Mutating a nanobody against HypA

The target was the hydrogenase maturation nickel metallochaperone HypA.

Target sequence: MHELTVVNNLLKFLQNFLKDKNIEKVIKINLRINPLSCLDEENLNFVFRSLAKENNLLKDAKISVKRGEDPLSREVIIENIEVEVRDGDQKD

Starting nanobody, numbered sequentially: QVKLQESGGGLVQPGGSLRLSCASSVPVSSLKGIGWYRQAPGKQRELVAGIYGNNILRYADSVKGRFTISRDDAKNTVFLQMNSLTTEDTAVYYCNAELRRGGDIDDYWGQGTQVTVSS

Structure prediction before any mutation:
């Protein structure tokens, strides 16, 4: 299952990233994929939801996929990650 | 030393849109973080949206879905697109940049730009 491998690798990356105490939850994960990739956004979200269901920071996150133009690029690149922080957070 | 210059504030009707710009005197990619805070009358300054670690986009709950932060590295500029504005969005909006200097993180602030949402 190619989507399963991709999602497992994504989850490992996110676990290290989510140690930031200011994150309330992940909203959206924006991926750029190789134009020749067979990855499917719907299948990625299905697998992600299944594997992340017990992680309160990740369970509501949505994967968004855009195809890149370079066929020689890596298959999956994390373009950016959108997170929610608490309203009224101050700089200290 | 980082200098920040905001622009794009103004008066807009409820439901309207504005786009704020923050020009940085240094490359945005060299900053630990850059983004927007706001302070409404009688309230404390609060985070609105920011870019940290070059690809972590942070949004306050009150603005998610309505505001979008972005950057243009060639122009050393960060933008805040503000849609579906309400009177609760009325505030002075400040650009803030974090720069790692040795073991310390230094903060830099712009002078602020007023956003007023009113009929």
């Amino acid at each position: 299952m190619h989507e399963l491998t991709v999602v497992n690798n994504l989850l490992k990356f996110l676990q290290n990233f989510l140690k930031d105490k200011n994150i309330e939850k992940v909203i959206k994960i924006n991926l750029r994929i190789n134009p020749l990739s067979c990855l499917d956004e719907e299948n990625l979200n299905f697998v992600f939801r299944s594997l992340a269901k017990e992680n309160n920071l990740l369970k509501d996150a949505k994967i968004s996929v855009k195809r890149g133009e370079d066929p020689l690029s890596r298959e999956v690149i994390i373009e950016n990650i959108e997170v929610e922080v608490r309203d009224g957070d101050q700089k200290d | 030393q980082v200098k920040l210059q905001e622009s794009g504030g103004g008066l807009v009707q409820p439901g309207g849109s504005l786009r704020l710009s923050c020009a940085s005197s240094v490359p945005v990619s060299s900053l630990k973080g850059i983004g927007w805070y706001r302070q409404a009358p009688g309230k404390q300054r609060e985070l609105v949206a920011g870019i940290y670690g070059n690809n972590i986009l942070r949004y306050a709950d009150s603005v998610k879905g309505r505001f979008t932060i972005s950057r243009d590295d060639a122009k050393n500029t960060v933008f805040l697109q503000m849609n579906s504005l309400t009177t609760e969005d009325t505030a002075v909006y400040y650009c803030n940049a974090e720069l790692r200097r040795g073991g310390d993180i230094d903060d830099y602030w712009g002078q602020g730009t007023q956003v007023t949402v009113s009929s």

All structures and effects on binding described here came from computational prediction, not from laboratory experiments.

The first candidate carried Arg58Asn in the binder's CDR2, where arginine had rested against the target's strand residues Val83 and Val85. This variant was predicted to be a far worse binder than the parent sequence. No reliable complex emerged, perhaps because asparagine was too short and polar to cover the valines.

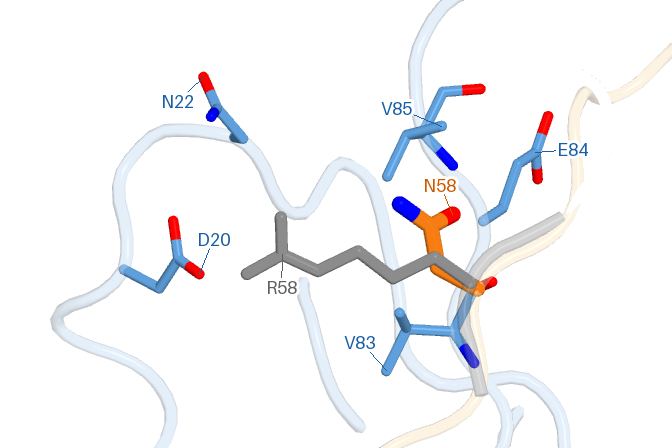
Arg58Asn overlaid on the parent pose near target Val83, Glu84 and Val85, with the old side chain gray, the new one orange and target residues blue. The close-ups each come from a single predicted structure, whose polar contacts are dashed; the text counts only contacts that most of the models share.

Asn55Ile changed a CDR2 residue that touched the target's Asn80 and formed a backbone hydrogen bond with its Ile81. Given this mutation, the binder was expected to bind better, and the candidate became the parent sequence. Isoleucine kept the backbone bond and met the target's Phe17 and Ile78, while binder Arg58 gained a salt bridge to target Asp89. A hydrophobic side chain probably suited this nonpolar patch between helix and strand.

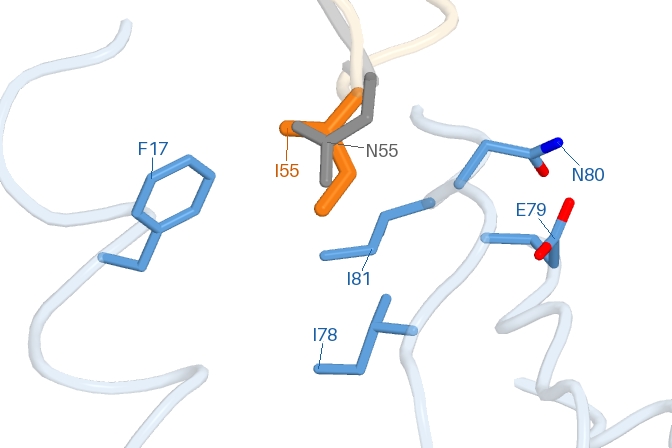
Asn55Ile beside target Phe17, Ile78 and Ile81.

Next came Leu57Glu/Asn96Trp. In CDR2, Leu57 had touched target Asn80 and Glu82 and made backbone hydrogen bonds with Ile81 and Val83; in CDR3, Asn96 had touched target Lys91. The computed verdict was strongly unfavorable, with no dependable binding pose. Glutamate may have repelled Glu82, or tryptophan may have crowded Lys91, but their effects could not be separated.

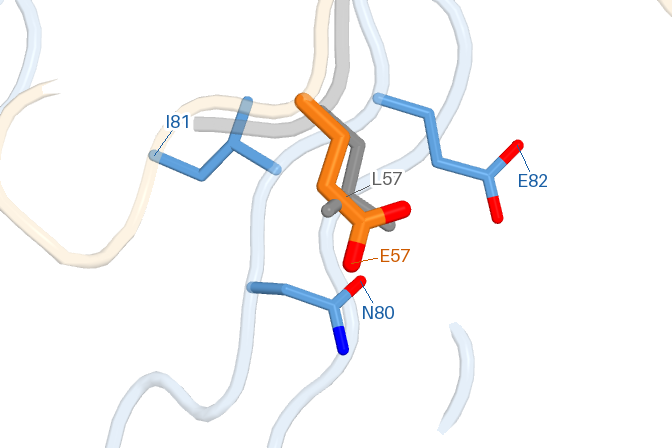
Leu57Glu with target Asn80, Ile81 and Glu82.

Glu98Lys/Asp107Glu altered CDR3 residues that each formed a salt bridge with the target's Lys91. The variant was modelled as a worse binder than the parent sequence. Lys98 only grazed target Asp92, and Glu107 found no lasting partner. The binder's Tyr37 and Asn96 also lost Lys91, and its Arg58 lost Asp89. A positive charge in this acidic cluster plausibly pushed the target's loop away.

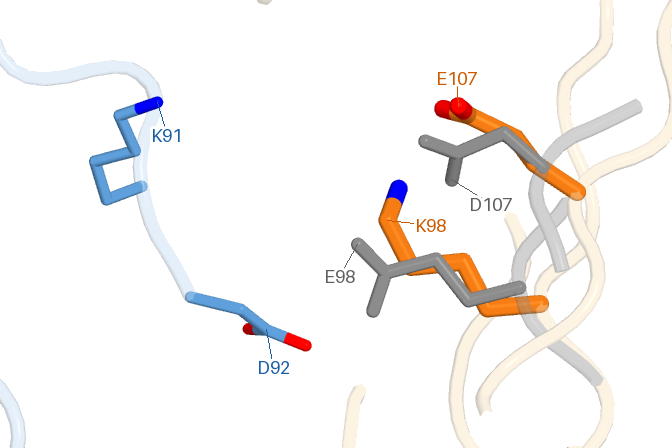
Glu98Lys/Asp107Glu near target Lys91 and Asp92.

Arg58Ile replaced the arginine that now both covered target Val83 and Val85 and paired with Asp89. With this mutation, the binder was predicted to bind worse. Isoleucine still touched both valines but could not form the salt bridge, suggesting that arginine's charged tip mattered alongside its hydrocarbon stem.

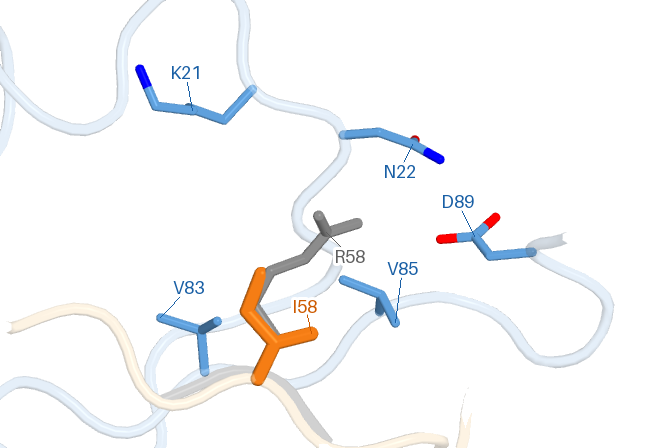
Arg58Ile with target Val83, Val85 and Asp89.

Leu57Phe/Tyr59Val changed CDR2 residues that both touched target Glu82 and whose backbones bonded along the target strand from Ile81 to Val85. The prediction was strongly unfavorable, and the binder could not be placed with confidence. A bulkier residue at 57, a smaller one at 59, or both may have disturbed the strand pairing.

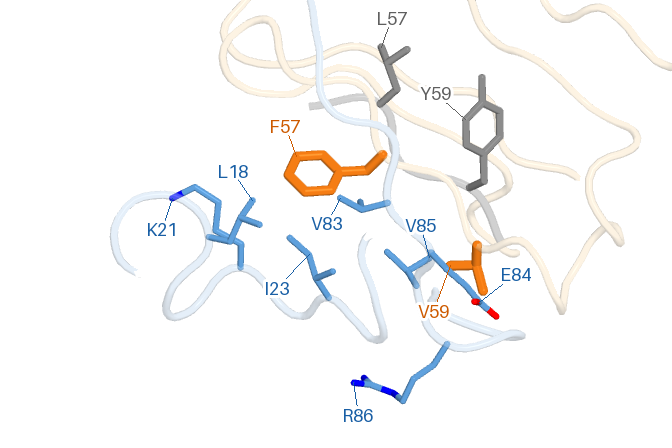
Leu57Phe/Tyr59Val overlaid on the parent pose near target Val83, Glu84 and Val85.

In Ile56Leu/Arg100Ile, the CDR2 isoleucine had touched target Phe17, Leu18 and Val83, whereas the CDR3 arginine had no stable contact. This variant was predicted to be a far better binder, and both mutations entered the parent sequence. Leu56 kept Phe17 and Val83 and traded Leu18 for Lys21 and Ile81, while Ile100 made no lasting contact. Leucine branches farther from the backbone and may have fitted better between helix and strand, although this pair alone could not assign the credit.

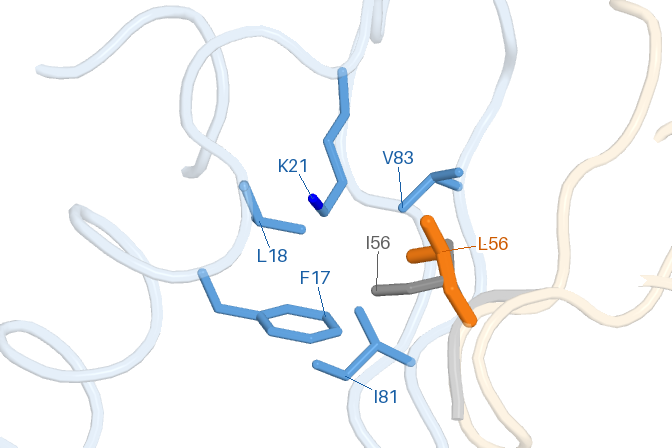
Ile56Leu among target Phe17, Leu18, Lys21, Ile81 and Val83.

Tyr52Leu/Asp104Pro changed a CDR2 residue and a CDR3 residue, neither in steady contact with the target. Given these mutations, the binder was expected to bind far worse. The new residues did not engage the target either. Binder Ile55 and Leu56 picked up contacts, while framework Leu47 and Lys64 lost target Val85 and Glu84, respectively. These shifts did not clearly explain so large a drop.

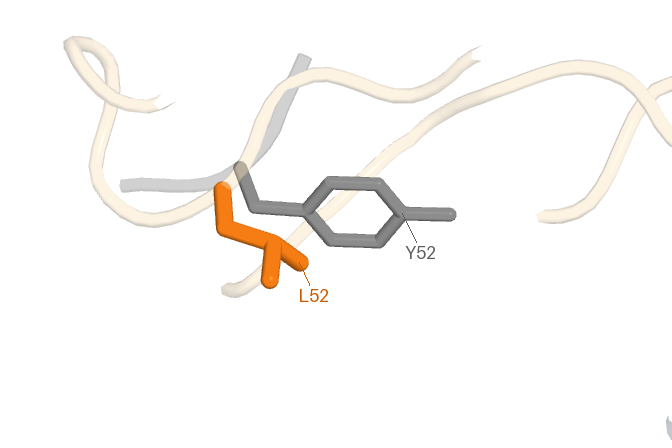
Tyr52Leu, with no target residue close enough to draw.

Leu56Gln/Leu57Ile replaced both the leucine nestled against target Phe17, Lys21, Ile81 and Val83 and its neighbor beside Asn80 and Glu82. The computed effect was strongly unfavorable, and no trustworthy complex formed. A polar amide in a largely hydrophobic site could have been costly, as could isoleucine's different branching on the paired strand.

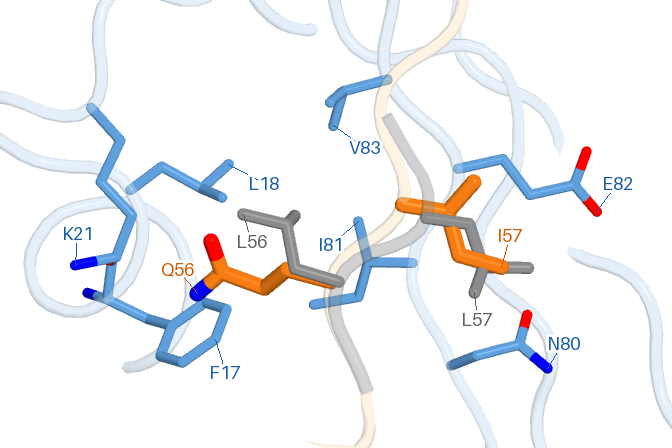
Leu56Gln/Leu57Ile overlaid on the parent pose near target Phe17, Lys21, Ile81 and Glu82.

Arg58Lys/Asp107Thr changed the binder's salt-bridge partners for target Asp89 and Lys91, respectively. The variant was modelled as a far worse binder than the parent sequence. The pose moved, and Lys58 took over the backbone bonds to Ile81 and Val83, suggesting that the strands had slipped out of register. Thr107 had no stable contact, and binder Tyr37 and Glu98 lost Lys91. Keeping a positive charge at 58 was not enough in this pair, though either mutation could have been responsible.

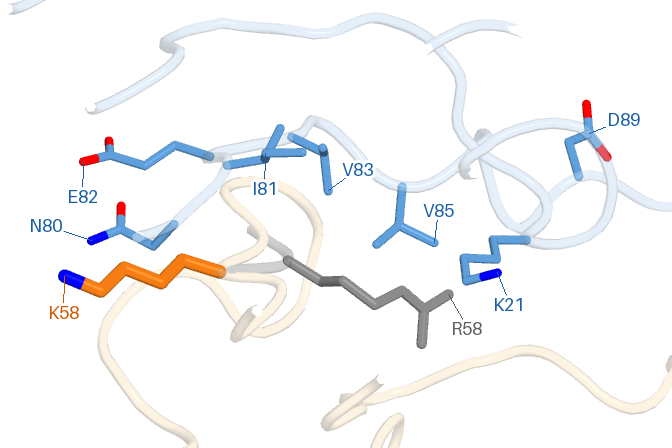
Arg58Lys with target Ile81, Glu82, Val83 and Asp89.

Asp104Pro was then tested alone, at a CDR3 position with no lasting target contact. With it, the binder was predicted to bind about as well as before, and the parent sequence was kept. Proline made no steady contact either. The earlier double mutant's drop therefore pointed to Tyr52Leu, alone or in combination, perhaps because the tyrosine supported the shape of CDR2.

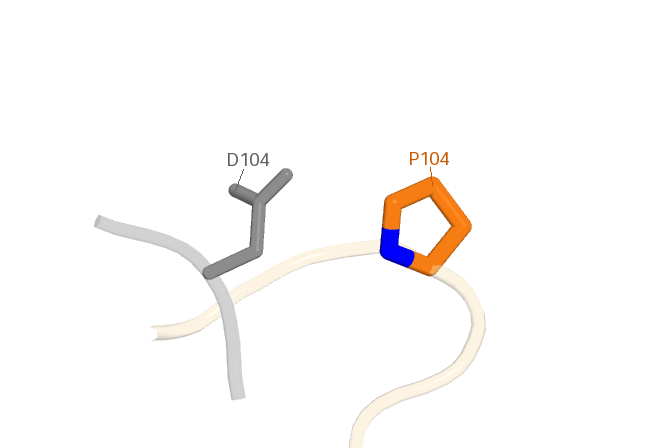
Asp104Pro with the parent overlaid on the new pose and no target residue close enough to draw.

Gly33Ser added a small side chain at a CDR1 position that did not engage the target. The predicted effect was roughly neutral, and the mutation was not carried forward. Serine also stayed out of the interface, which probably explained the tolerance.

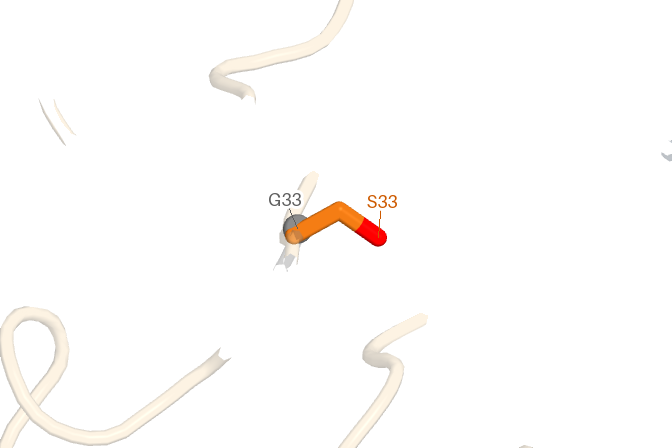
Gly33Ser, with no target residue close enough to draw.

Leu56Ile restored the original residue where leucine touched target Phe17, Lys21, Ile81 and Val83, leaving binder Ile100 in place. This variant was predicted to be a far worse binder than the parent sequence. Isoleucine retained only Phe17 and Val83, and a new hydrogen bond from binder Gln44 to target Gln90 did not compensate. The reversal supported crediting Leu56 for the earlier gain. Since these residues are isomers, shape was the likely cause.

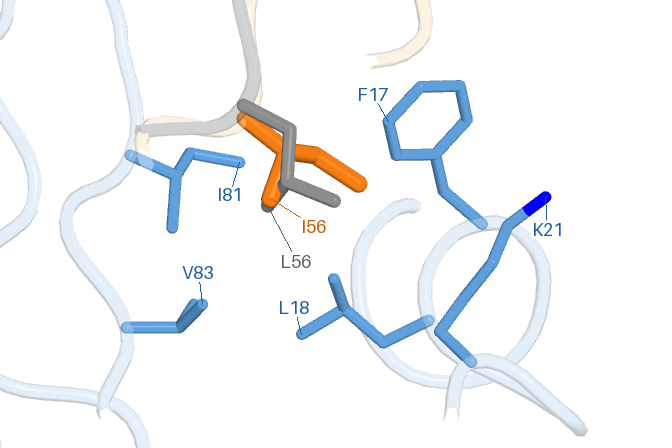
Leu56Ile among target Phe17, Lys21, Ile81 and Val83.

Gly53Asp/Ile105Leu altered positions in CDR2 and CDR3 that both lacked steady target contacts. Given these mutations, the binder was expected to bind better, and both joined the parent sequence. Asp53 touched target Phe17 and formed a salt bridge with Lys21, although binder Lys32 now also lay near that positive charge. Binder Leu56 gained target Ile23, while Leu105 made no stable contact. The new charge pair was a plausible explanation, but neither mutation was tested alone.

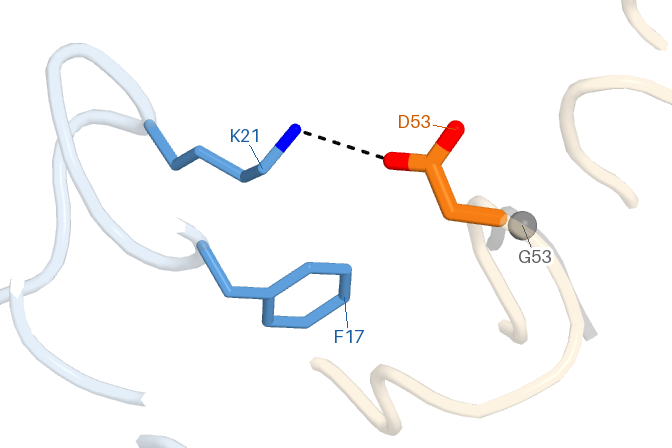
Gly53Asp with target Phe17 and Lys21.

Leu57Arg/Arg58Asp replaced the leucine beside target Asn80 and Glu82 and the arginine spanning Val83, Val85 and Asp89. The computed verdict was strongly unfavorable, with no convincing pose. Aspartate would have covered the valines poorly and could have repelled Asp89, and any attraction between Arg57 and Glu82 was evidently insufficient.

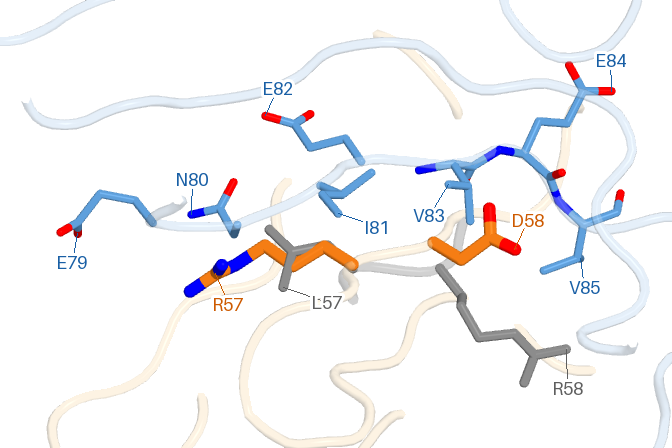
Leu57Arg/Arg58Asp overlaid on the parent pose along target Glu79 to Val85.

Leu56Ile/Tyr59Phe changed the leucine in the site around target Phe17 and removed the hydroxyl from the tyrosine beside target Glu82. The variant was modelled as a far worse binder than the parent sequence. The binder shifted, with Ile56 making backbone bonds to target Arg74 and Val76, and Phe59 touching Ile78. Leu56Ile had already been damaging alone, so little could be concluded about the hydroxyl.

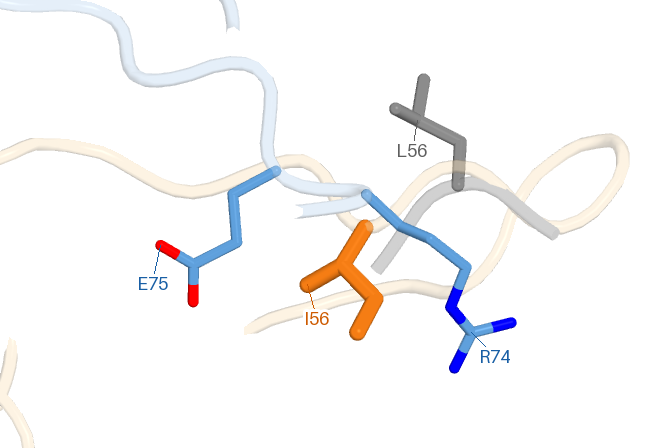
Leu56Ile near target Arg74 and Glu75, with the parent overlaid on the new pose.

Asp107Glu lengthened a CDR3 side chain that formed a salt bridge with target Lys91. With this mutation, the binder was predicted to bind much as before, and the parent sequence stood. Glutamate preserved the bridge, so either acid appeared to serve. This implicated Glu98Lys in the earlier loss from Glu98Lys/Asp107Glu, although the parent had changed since then.

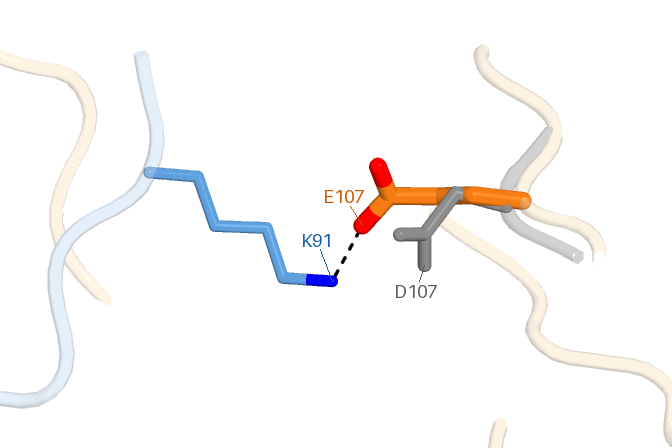
Asp107Glu with target Lys91.

The best design overall carried Gly53Asp/Asn55Ile/Ile56Leu/Arg100Ile/Ile105Leu. It had a confidently modelled interface and was predicted to bind far better than the starting nanobody.

Final sequence: QVKLQESGGGLVQPGGSLRLSCASSVPVSSLKGIGWYRQAPGKQRELVAGIYDNILLRYADSVKGRFTISRDDAKNTVFLQMNSLTTEDTAVYYCNAELIRGGDLDDYWGQGTQVTVSS

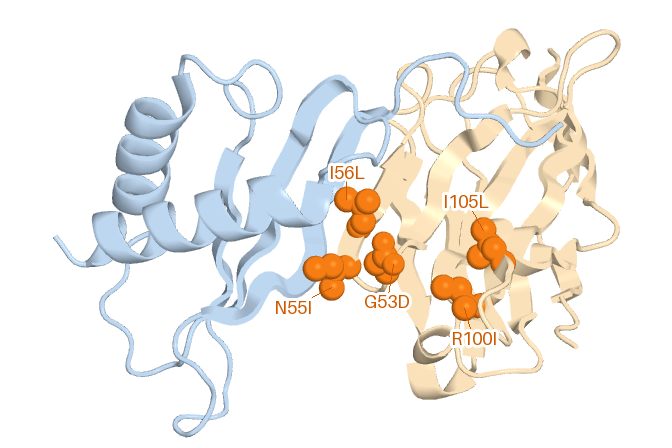
The final complex, with the target pale blue, the binder pale orange and side chains that differ from the start as orange spheres.

The predictions favored a binder whose CDR2 lay along the target strand from Ile81 to Val85, held by backbone hydrogen bonds from positions 55, 57 and 59. Side chains then had to suit their surroundings: hydrophobic isoleucine at 55 against target Phe17, leucine specifically at 56 between helix and strand, and arginine at 58 to cover Val83 and Val85 and reach Asp89. Leu57 and Tyr59 were best left alone, though they were changed only in paired mutations.

Around that core, the predictions favored acids facing the target's lysines: Glu98 and either aspartate or glutamate at 107 for Lys91 and, less certainly, Asp53 for Lys21. In the framework, Tyr37 and Trp109 flanked target Lys91, Leu47 touched Val85, and Lys64 paired with Glu84. The changes to avoid were isoleucine or, probably, a polar residue at 56, replacement of Arg58, and most likely a positive charge at 98 or loss of Tyr52, which seemed to matter without steadily touching the target.